# Shaping a nanobody against a RimJ/RimL acetyltransferase

An arginine on a helix marked this site, offering both a positive charge and a long aliphatic stem beside a cluster of aromatic rings. It belongs to the target, a RimJ/RimL family protein N-acetyltransferase from Chitinophagaceae.

Target sequence: MLFNFPLIHAWKRKDLKNEGNIDIKSLVDTSHGVAKIKTIEQANLQHFLTEPIHNKDSWNREYLQLIFRTLSATFFNFTVMNSSYIFQSERLGFREWRDADIPVFAALNADPVVMEHFPRVLSYNETKSVVARFRDHFNEHKYCFYAVDRLDTGSFIGFIGLNHPSFNAWFTPCLEIGWRLLQSEWGQGYATEGALRCLQYAFEVLNAKEVWSFTAVINKRSERVMQKAGMKKTGEFLHPALPTGHRLQQHVLYRKTVDDAIVV

Starting nanobody: QVQLVESGGGLVQAGGSLRLSCAASGSISNFDEWGWYRQAPGKQREVVATSRSNSSPDYADSVKGRFTISRDNDKNTVDLQMNNLKPEDTADYYCRADRWYYGMIVEPYWGQGTQVTVSS

The predicted pose of the binder on its target:
């Protein structure tokens, strides 16, 4: 098929003199489940229409073939990306868990810096069990703490997603949002970007009226993400899954409502 | 502190039935997963059945169709109905409850067990 391989290679050869003004990933709109060509066709057509006529004579056939190959590659990439992800943000893809995620997720869960505000680091087998529980959650609810890839590299970077907590508290049953990313992926705004996108998904697709987030009071980094996502602090609570006196037991509690998302 | 107490064990003839109950000192809704385990003499402890609040129960192959795990909200118990009992079902039966924190088991709780003996 014409659009399996060649157009991506031609695009990378810089034949179009694309000086960073066009990002092929930014031209794909996945909000309706059908590939939309945002600006790449418009940009190529505008360039074609604004070329002097005498320049167009030497490029007309080859230029139109390049436009056609570019459009074909865009449709192919959108179809492949759409079949792999439940939804996307600007830089992140959100999907179900795969067995291939386990080695990287196990390394994440063995990292004492990442796990500082969790009860302990996890073994490989414990990580397999966590993935199985996230898969079971998705099978039951059709949402979970999603496996997250960077769209630019395709690399798995951790999780950002939604959960139905089973513990009893004054705010449960509820829809929870949470995240945990590889340390190497921190400082890029990914957790905030993913949290905002999961909130939008919760309000628009899951028809949630409110979403909650909570973390140990000592986890200032995660609390900062809640604040940047526009969530409002409602108080604190003692997490019932943790023993009395545990260093992590005291939690901050944040909420965002569908009305809050509309105003902002 | 949560305590789990099993009851309903005893001696039964092959082909008979027993109902085991696991009572918790706190609400059974405070846990993510409940399980029944057993340990026969000279063998390692094995899973029999598990129940989660949001999914169908899982059963060991050796007990599928004969055993049923269920919740009794009125009694605040998690029960194991055992039908068509066989001599190989003879074991100490243990209740287990888990709490999860972001999918990790924080600390499992175990009962002290109840003996089931199935005579041939």
């Amino acid at each position: 098929m014409l659009f399996n391989f060649p157009l991506i290679h031609a695009w990378k050869r810089k034949d179009l003199k694309n000086e960073g003004n066009i990002d092929i990933k930014s031209l794909v709109d996945t909000s309706h489940g059908v590939a939309k060509i945002k600006t790449i066709e418009q940009a190529n057509l505008q360039h074609f229409l604004t070329e002097p006529i005498h320049n167009k004579d030497s490029w007309n056939r080859e230029y139109l073939q390049l436009i056609f190959r570019t459009l074909s590659a865009t449709f192919f990439n959108f179809t492949v990306m759409n079949s792999s992800y439940i939804f996307q943000s600007e830089r992140l893809g959100f999907r179900e868990w795969r067995d291939a995620d386990i080695p990287v997720f196990a390394a994440l869960n063995a990292d004492p810096v990442v796990m500082e505000h969790f009860p302990r680091v996890l073994s490989y087998n414990e990580t397999k069990s966590v993935v199985a529980r996230f898969r079971d959650h998705f099978n039951e609810h059709k949402y979970c703490f999603y496996a997250v890839d960077r769209l630019d590299t395709g690399s798995f970077i951790g999780f950002i997603g939604l959960n139905h907590p089973s513990f009893n508290a004054w705010f449960t049953p509820c829809l929870e949002i949470g995240w945990r990313l590889l340390q190497s992926e921190w400082g890029q705004g990914y957790a905030t970007e993913g949290a905002l996108r999961c909130l939008q998904y919760a309000f628009e697709v899951l028809n949630a009226k409110e979403v909650w987030s909570f973390t140990a009071v000592i986890n200032k980094r995660s609390e900062r993400v809640m604040q940047k996502a526009g969530m409002k602090k409602t108080g604190e609570f003692l997490h019932p899954a943790l023993p009395t006196g545990h260093r992590l037991q005291q939690h901050v509690l944040y909420r965002k409502t569908v009305d809050d998302a509309i105003v902002v | 502190q949560v305590q789990l107490v099993e009851s309903g064990g005893g001696l039964v003839q092959a082909g008979g039935s027993l109902r085991l109950s696991c009572a918790a000192s706190g609400s059974i809704s405070n846990f993510d997963e409940w399980g029944w385990y057993r340990q026969a003499p000279g063998k390692q402890r094995e899973v029999v059945a598990t129940s989660r609040s949001n999914s169908s129960p899982d059963y060991a192959d050796s007990v599928k169709g004969r055993f049923t795990i269920s919740r009794d909200n009125d009694k605040n118990t998690v029960d194991l109905q055992m039908n068509n009992l066989k001599p190989e079902d003879t074991a100490d039966y243990y209740c287990r409850a888990d709490r999860w924190y972001y999918g990790m088991i924080v600390e499992p709780y175990w009962g002290q067990g109840t003996q089931v003996t199935v005579s041939s």

Every structure here was predicted, and each verdict on binding came from scoring a modelled interface, with nothing measured. Numbering runs sequentially along each chain, without an antibody scheme. Among the residues discussed, those up to 106 are the nanobody's and those from 117 onward are the target's. Each candidate was built on the baseline, the best design up to that point.

## 1. I105W

In CDR3, I105 leaned against target R133 while its backbone hydrogen-bonded to R120. With tryptophan there, the candidate ranked worse and was dropped. The backbone bond survived, but the side-chain contact with R133 did not. The indole was probably too bulky to settle against the helix.

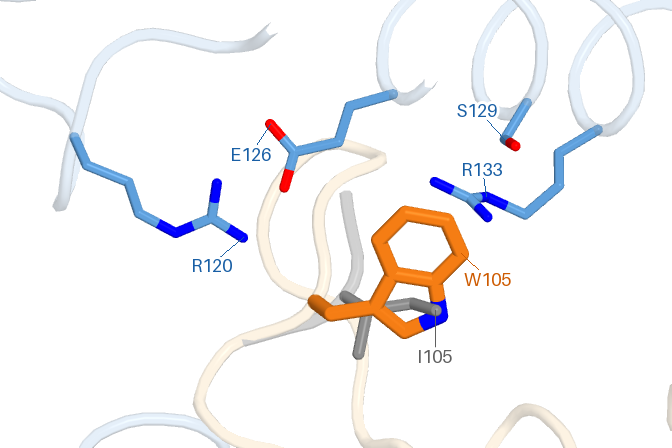
I105W near target R120, E126, S129 and R133, with the old side chain in gray, the new one in orange and the target's residues in blue. Only one of the repeated predictions is pictured each time, with dashes for its possible hydrogen bonds; some don't hold up in repeat predictions, and the text doesn't count them.

## 2. Y102H

Y102 of CDR3 lay against target F118 and F145, hydrogen-bonding to E176 and the backbone of F214. Histidine scored above it and entered the baseline.

H102 kept F118, rested against F214 and hydrogen-bonded to H251, while its backbone bonded to R180. Elsewhere, nanobody E33, R52 and D98 gained contacts with R133, although G103 lost its bond to that arginine. A smaller ring that could still hydrogen-bond seems to have suited this partly aromatic, partly polar pocket.

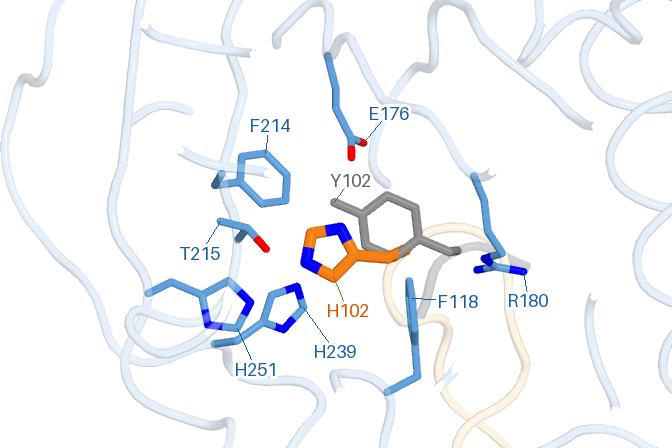
Y102H among target F118, E176, R180, F214 and H251.

## 3. H102I and M104L

This candidate replaced both H102, with its ring contacts and hydrogen bonds, and M104, which stretched across target F118, P119, R120 and L122. It ranked far worse and was discarded. No reliable binding mode emerged, so there were no new contacts to interpret. Isoleucine cannot make histidine's side-chain hydrogen bond, and leucine is less flexible than methionine, but either mutation could have been responsible.

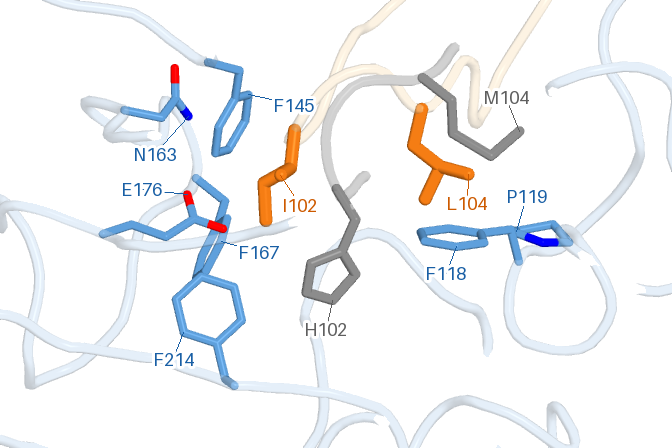
H102I and M104L, with target F118, P119, F145, E176 and F214.

## 4. D98E, G103S and I105V

In CDR3, D98 formed a salt bridge with target R133, G103 only grazed V130, F134, F145 and R180, and I105 touched R133 while bonding to R120. Together, the three mutations were predicted to be beneficial, and all were carried forward.

S103 nestled against F134 and restored the backbone bond to R133. V105 kept the bond to R120, whereas E98 gave up the salt bridge and E33 also let go of R133. In CDR2, N54 and S56 gained hydrogen bonds to target H141 and E140. Serine may have filled space that glycine left empty, though no mutation could be credited alone.

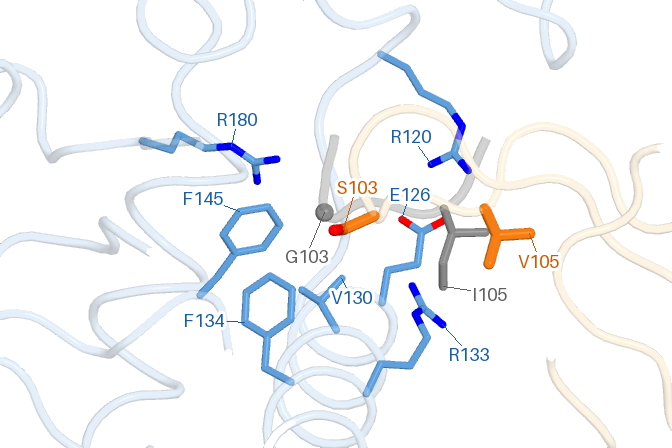
I105V and G103S near target R120, V130, R133, F134 and F145.

## 5. R52Q and V105H

R52 of CDR2 lay along target R133 and formed a salt bridge with D136, while V105 supplied the backbone bond to R120. The double mutant scored far below the baseline and was set aside. Q52 found no lasting partner, H105 merely brushed the target, and the S56 bond to E140 disappeared. Losing contacts in both loops probably added up, and histidine echoed the earlier difficulty with a ring at 105.

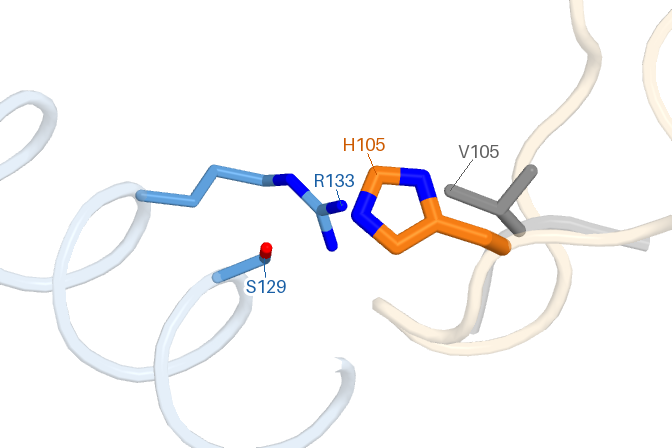
V105H beside target S129 and R133.

## 6. M104W

M104 covered the target loop at F118, P119, R120 and L122. Tryptophan was predicted to be very harmful, so methionine stayed. W104 still reached P119, R120 and L122 but missed F118, and neighbouring V105 lost its backbone bond to R120. The rigid indole likely displaced a stretch of CDR3 that the slender methionine had allowed to lie close.

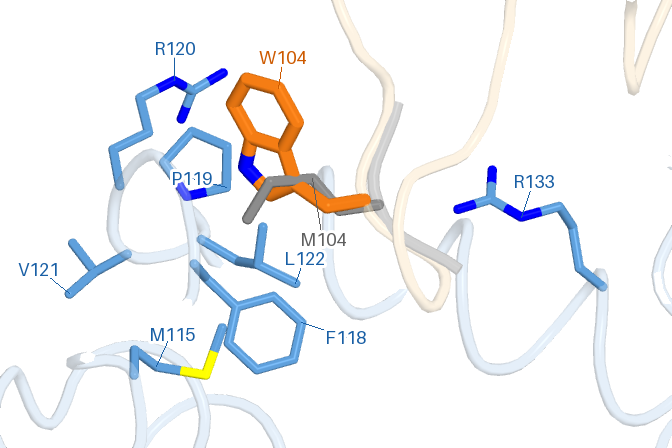
M104W against target F118, P119, R120 and L122.

## 7. S53H and W100V

S53 of CDR2 only skimmed target S166, while W100 of CDR3 rested against R133. This pair ranked worse and was not kept.

H53 reached S166 and N168, but V100 made only glancing contacts. Nanobody E33 and E98 formed salt bridges with R133, while R52 traded its contact there for an unfavorable approach of like charges, and the S103 and N54 backbone bonds were lost. Removing a broad ring, well suited to lying against arginine, plausibly unsettled this region, although H53 may have contributed.

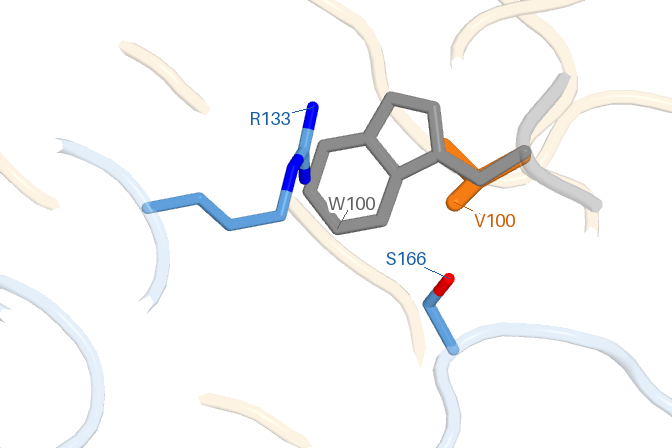
W100V near target R133 and S166.

## 8. D32S and S56T

D32 of CDR1 touched and hydrogen-bonded to target S166, and S56 of CDR2 bonded to E140. The mutations were predicted to be neutral, leaving the baseline unchanged. S32 preserved the hydrogen bond, T56 scarcely reached E140, and W100 picked up contact with S166. Apparently a hydroxyl could stand in for the carboxylate at 32, and the bond from 56 was dispensable.

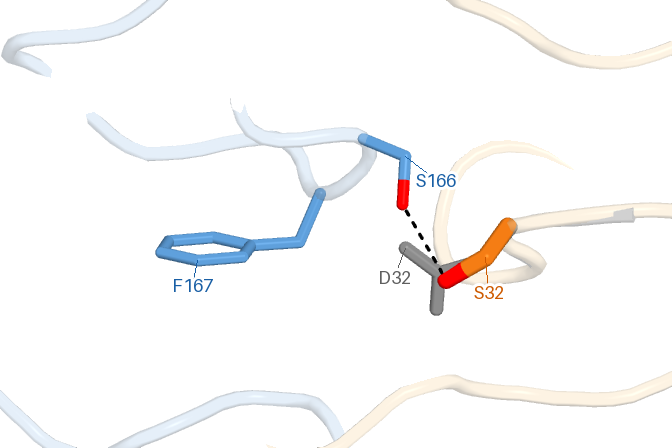
D32S beside target S166 and F167.

## 9. S53M, Y101F and V105K

Y101 of CDR3 sat among target F118, P119, H239, L242, L248 and H251, hydrogen-bonding to the backbone of H117. S53 was at the fringe of S166, and V105 bonded to R120. The triple mutant ranked far worse and was rejected.

F101 retained the ring contacts but, lacking a hydroxyl, lost the H117 bond. M53 had no consistent partner, and K105 kept its backbone bond. Nanobody D32 gained a salt bridge to R133 as R52 and S103 lost their hold on it. The missing hydroxyl may have mattered, as may placing lysine near two target arginines.

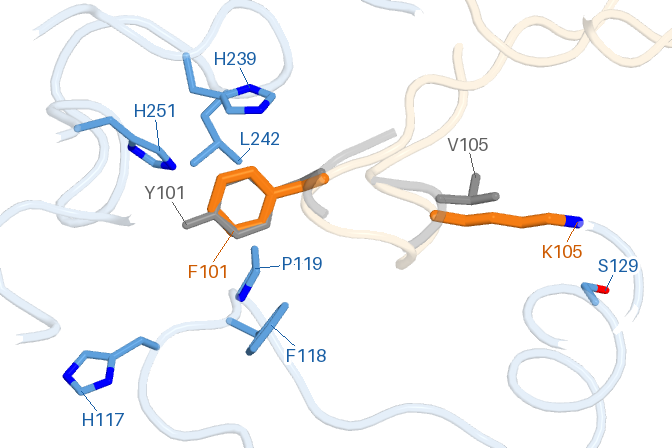
Y101F and V105K, with target H117, F118, P119, S129, H239, L242 and H251.

## 10. S53N, S55A and S56A

Of these CDR2 serines, S53 grazed target S166, S55 grazed E140 and H141, and S56 hydrogen-bonded to E140. Replacing them was predicted to be harmless but offered no gain, so the baseline stood.

N53 bonded to the backbone of S166, and S29 of CDR1 to N168. The alanines made little contact, R52 lost both R133 and its D136 salt bridge, and N54 lost its H141 bond. This edge of the interface seemed able to exchange one set of polar contacts for another.

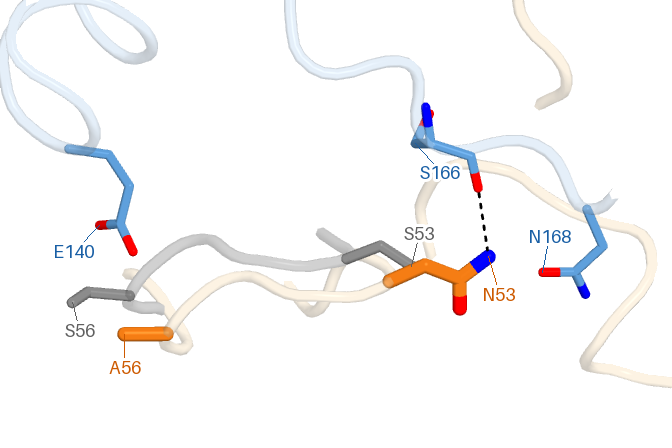
S53N and S56A near target E140, S166 and N168.

## 11. S53T and S103Q

S53 made only slight contact with target S166, whereas S103 sat against F134 and bonded through its backbone to R133. The candidate scored level with the baseline and was not adopted. T53 settled against S166, and Q103 extended to F145 while keeping serine's contacts. There was apparently room for a longer side chain at 103, but the extra contact brought no evident reward.

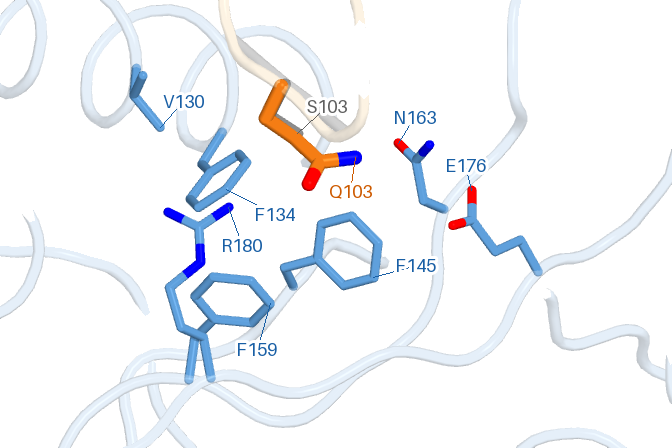
S103Q among target V130, F134, F145, E176 and R180.

## 12. R52Y, S56G and Y101L

These mutations removed R52 from target R133 and D136, the S56 hydroxyl from E140, and the Y101 ring from its pocket between F118 and L242. They were predicted to be strongly deleterious and were abandoned. The complex could not be modelled with confidence. Because other substitutions at 56 had been tolerated, suspicion fell more on 52 and 101, where leucine offered neither a flat ring nor a hydroxyl.

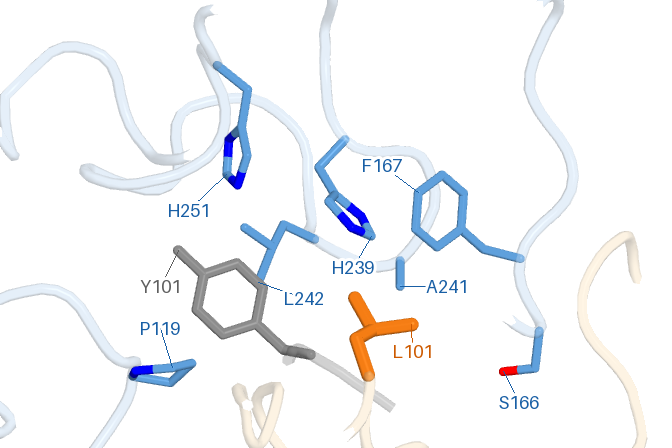
Y101L near target P119, H239, A241, L242 and H251.

## 13. S53Y and H102V

S53 lay just within reach of target S166, while H102 contacted F118 and F214 and bonded to R180 and H251. This candidate scored far below the baseline, which was retained. Y53 leaned on S166, but V102 kept only F118, and CDR2 lost contacts with R133, E140 and H141. As with isoleucine, a branched aliphatic residue at 102 probably left the pocket's polar groups unsatisfied, though neither was tested alone.

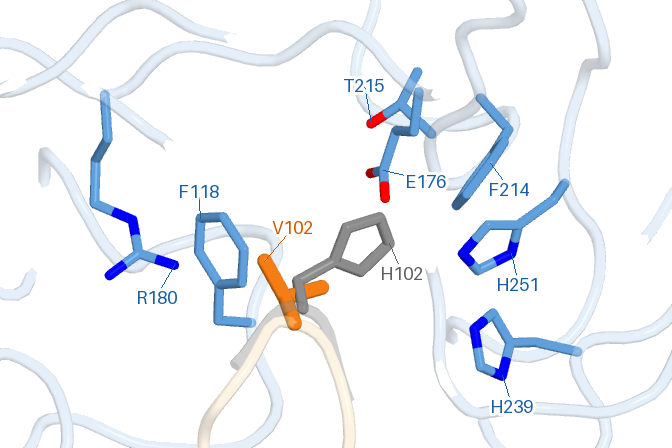
H102V among target F118, E176, R180, F214 and H251.

## 14. S53G and D58K

In CDR2, S53 brushed target S166, and D58 had no persistent contact. The pair ranked better and became the baseline. G53 remained marginal, while K58 reached target D136. Replacing a negative charge with a positive one near the acidic D136 and E140 plausibly helped, although no salt bridge from K58 was seen and glycine's flexibility may also have counted.

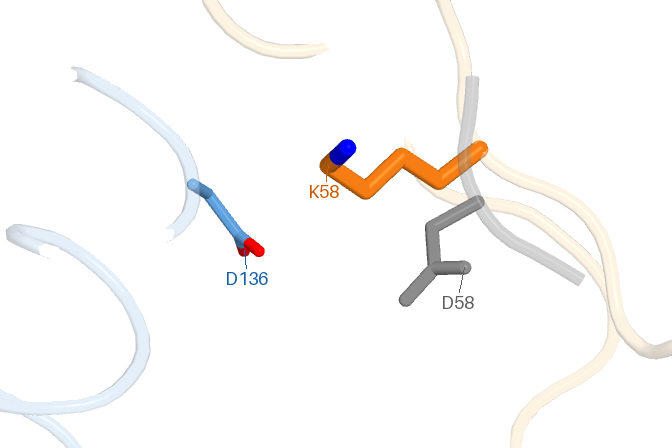
D58K beside target D136.

## What the predictions favor

The last candidate was the best overall, carrying S53G, D58K, D98E, Y102H, G103S and I105V. It ranked far better than the start, with a confidently predicted interface.

Final nanobody: QVQLVESGGGLVQAGGSLRLSCAASGSISNFDEWGWYRQAPGKQREVVATSRGNSSPKYADSVKGRFTISRDNDKNTVDLQMNNLKPEDTADYYCRAERWYHSMVVEPYWGQGTQVTVSS

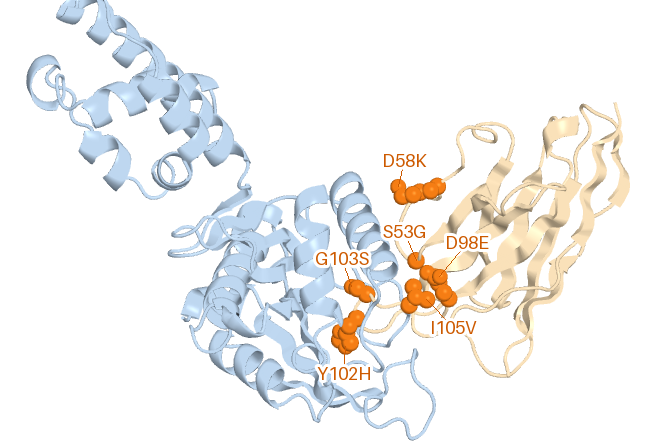
The final complex, with the target in pale blue, the nanobody in pale orange and the side chains that differ from the start as orange spheres.

The predictions favor a closely fitted CDR3 as the core of the interface. That means tryptophan at 100 against target R133, tyrosine at 101 reaching H117, histidine at 102 between F118, F214 and H251, and flexible methionine at 104 across P119 to L122. Serine or glutamine suits 103 beside F134, and a compact aliphatic residue suits 105, with their backbones bonding to R133 and R120 respectively. Of these preferences, only those at 102, 104 and 105 had support from single mutations.

Around that core, the models favor positive residues at 52 and 58 facing target D136, and tolerate several small residues at 32, 53, 55 and 56. They argue against bulky rings at 104 or 105 and, less directly, against aliphatic replacements for the rings at 100 to 102. Extra salt bridges to R133 did not rescue candidates that had lost core contacts.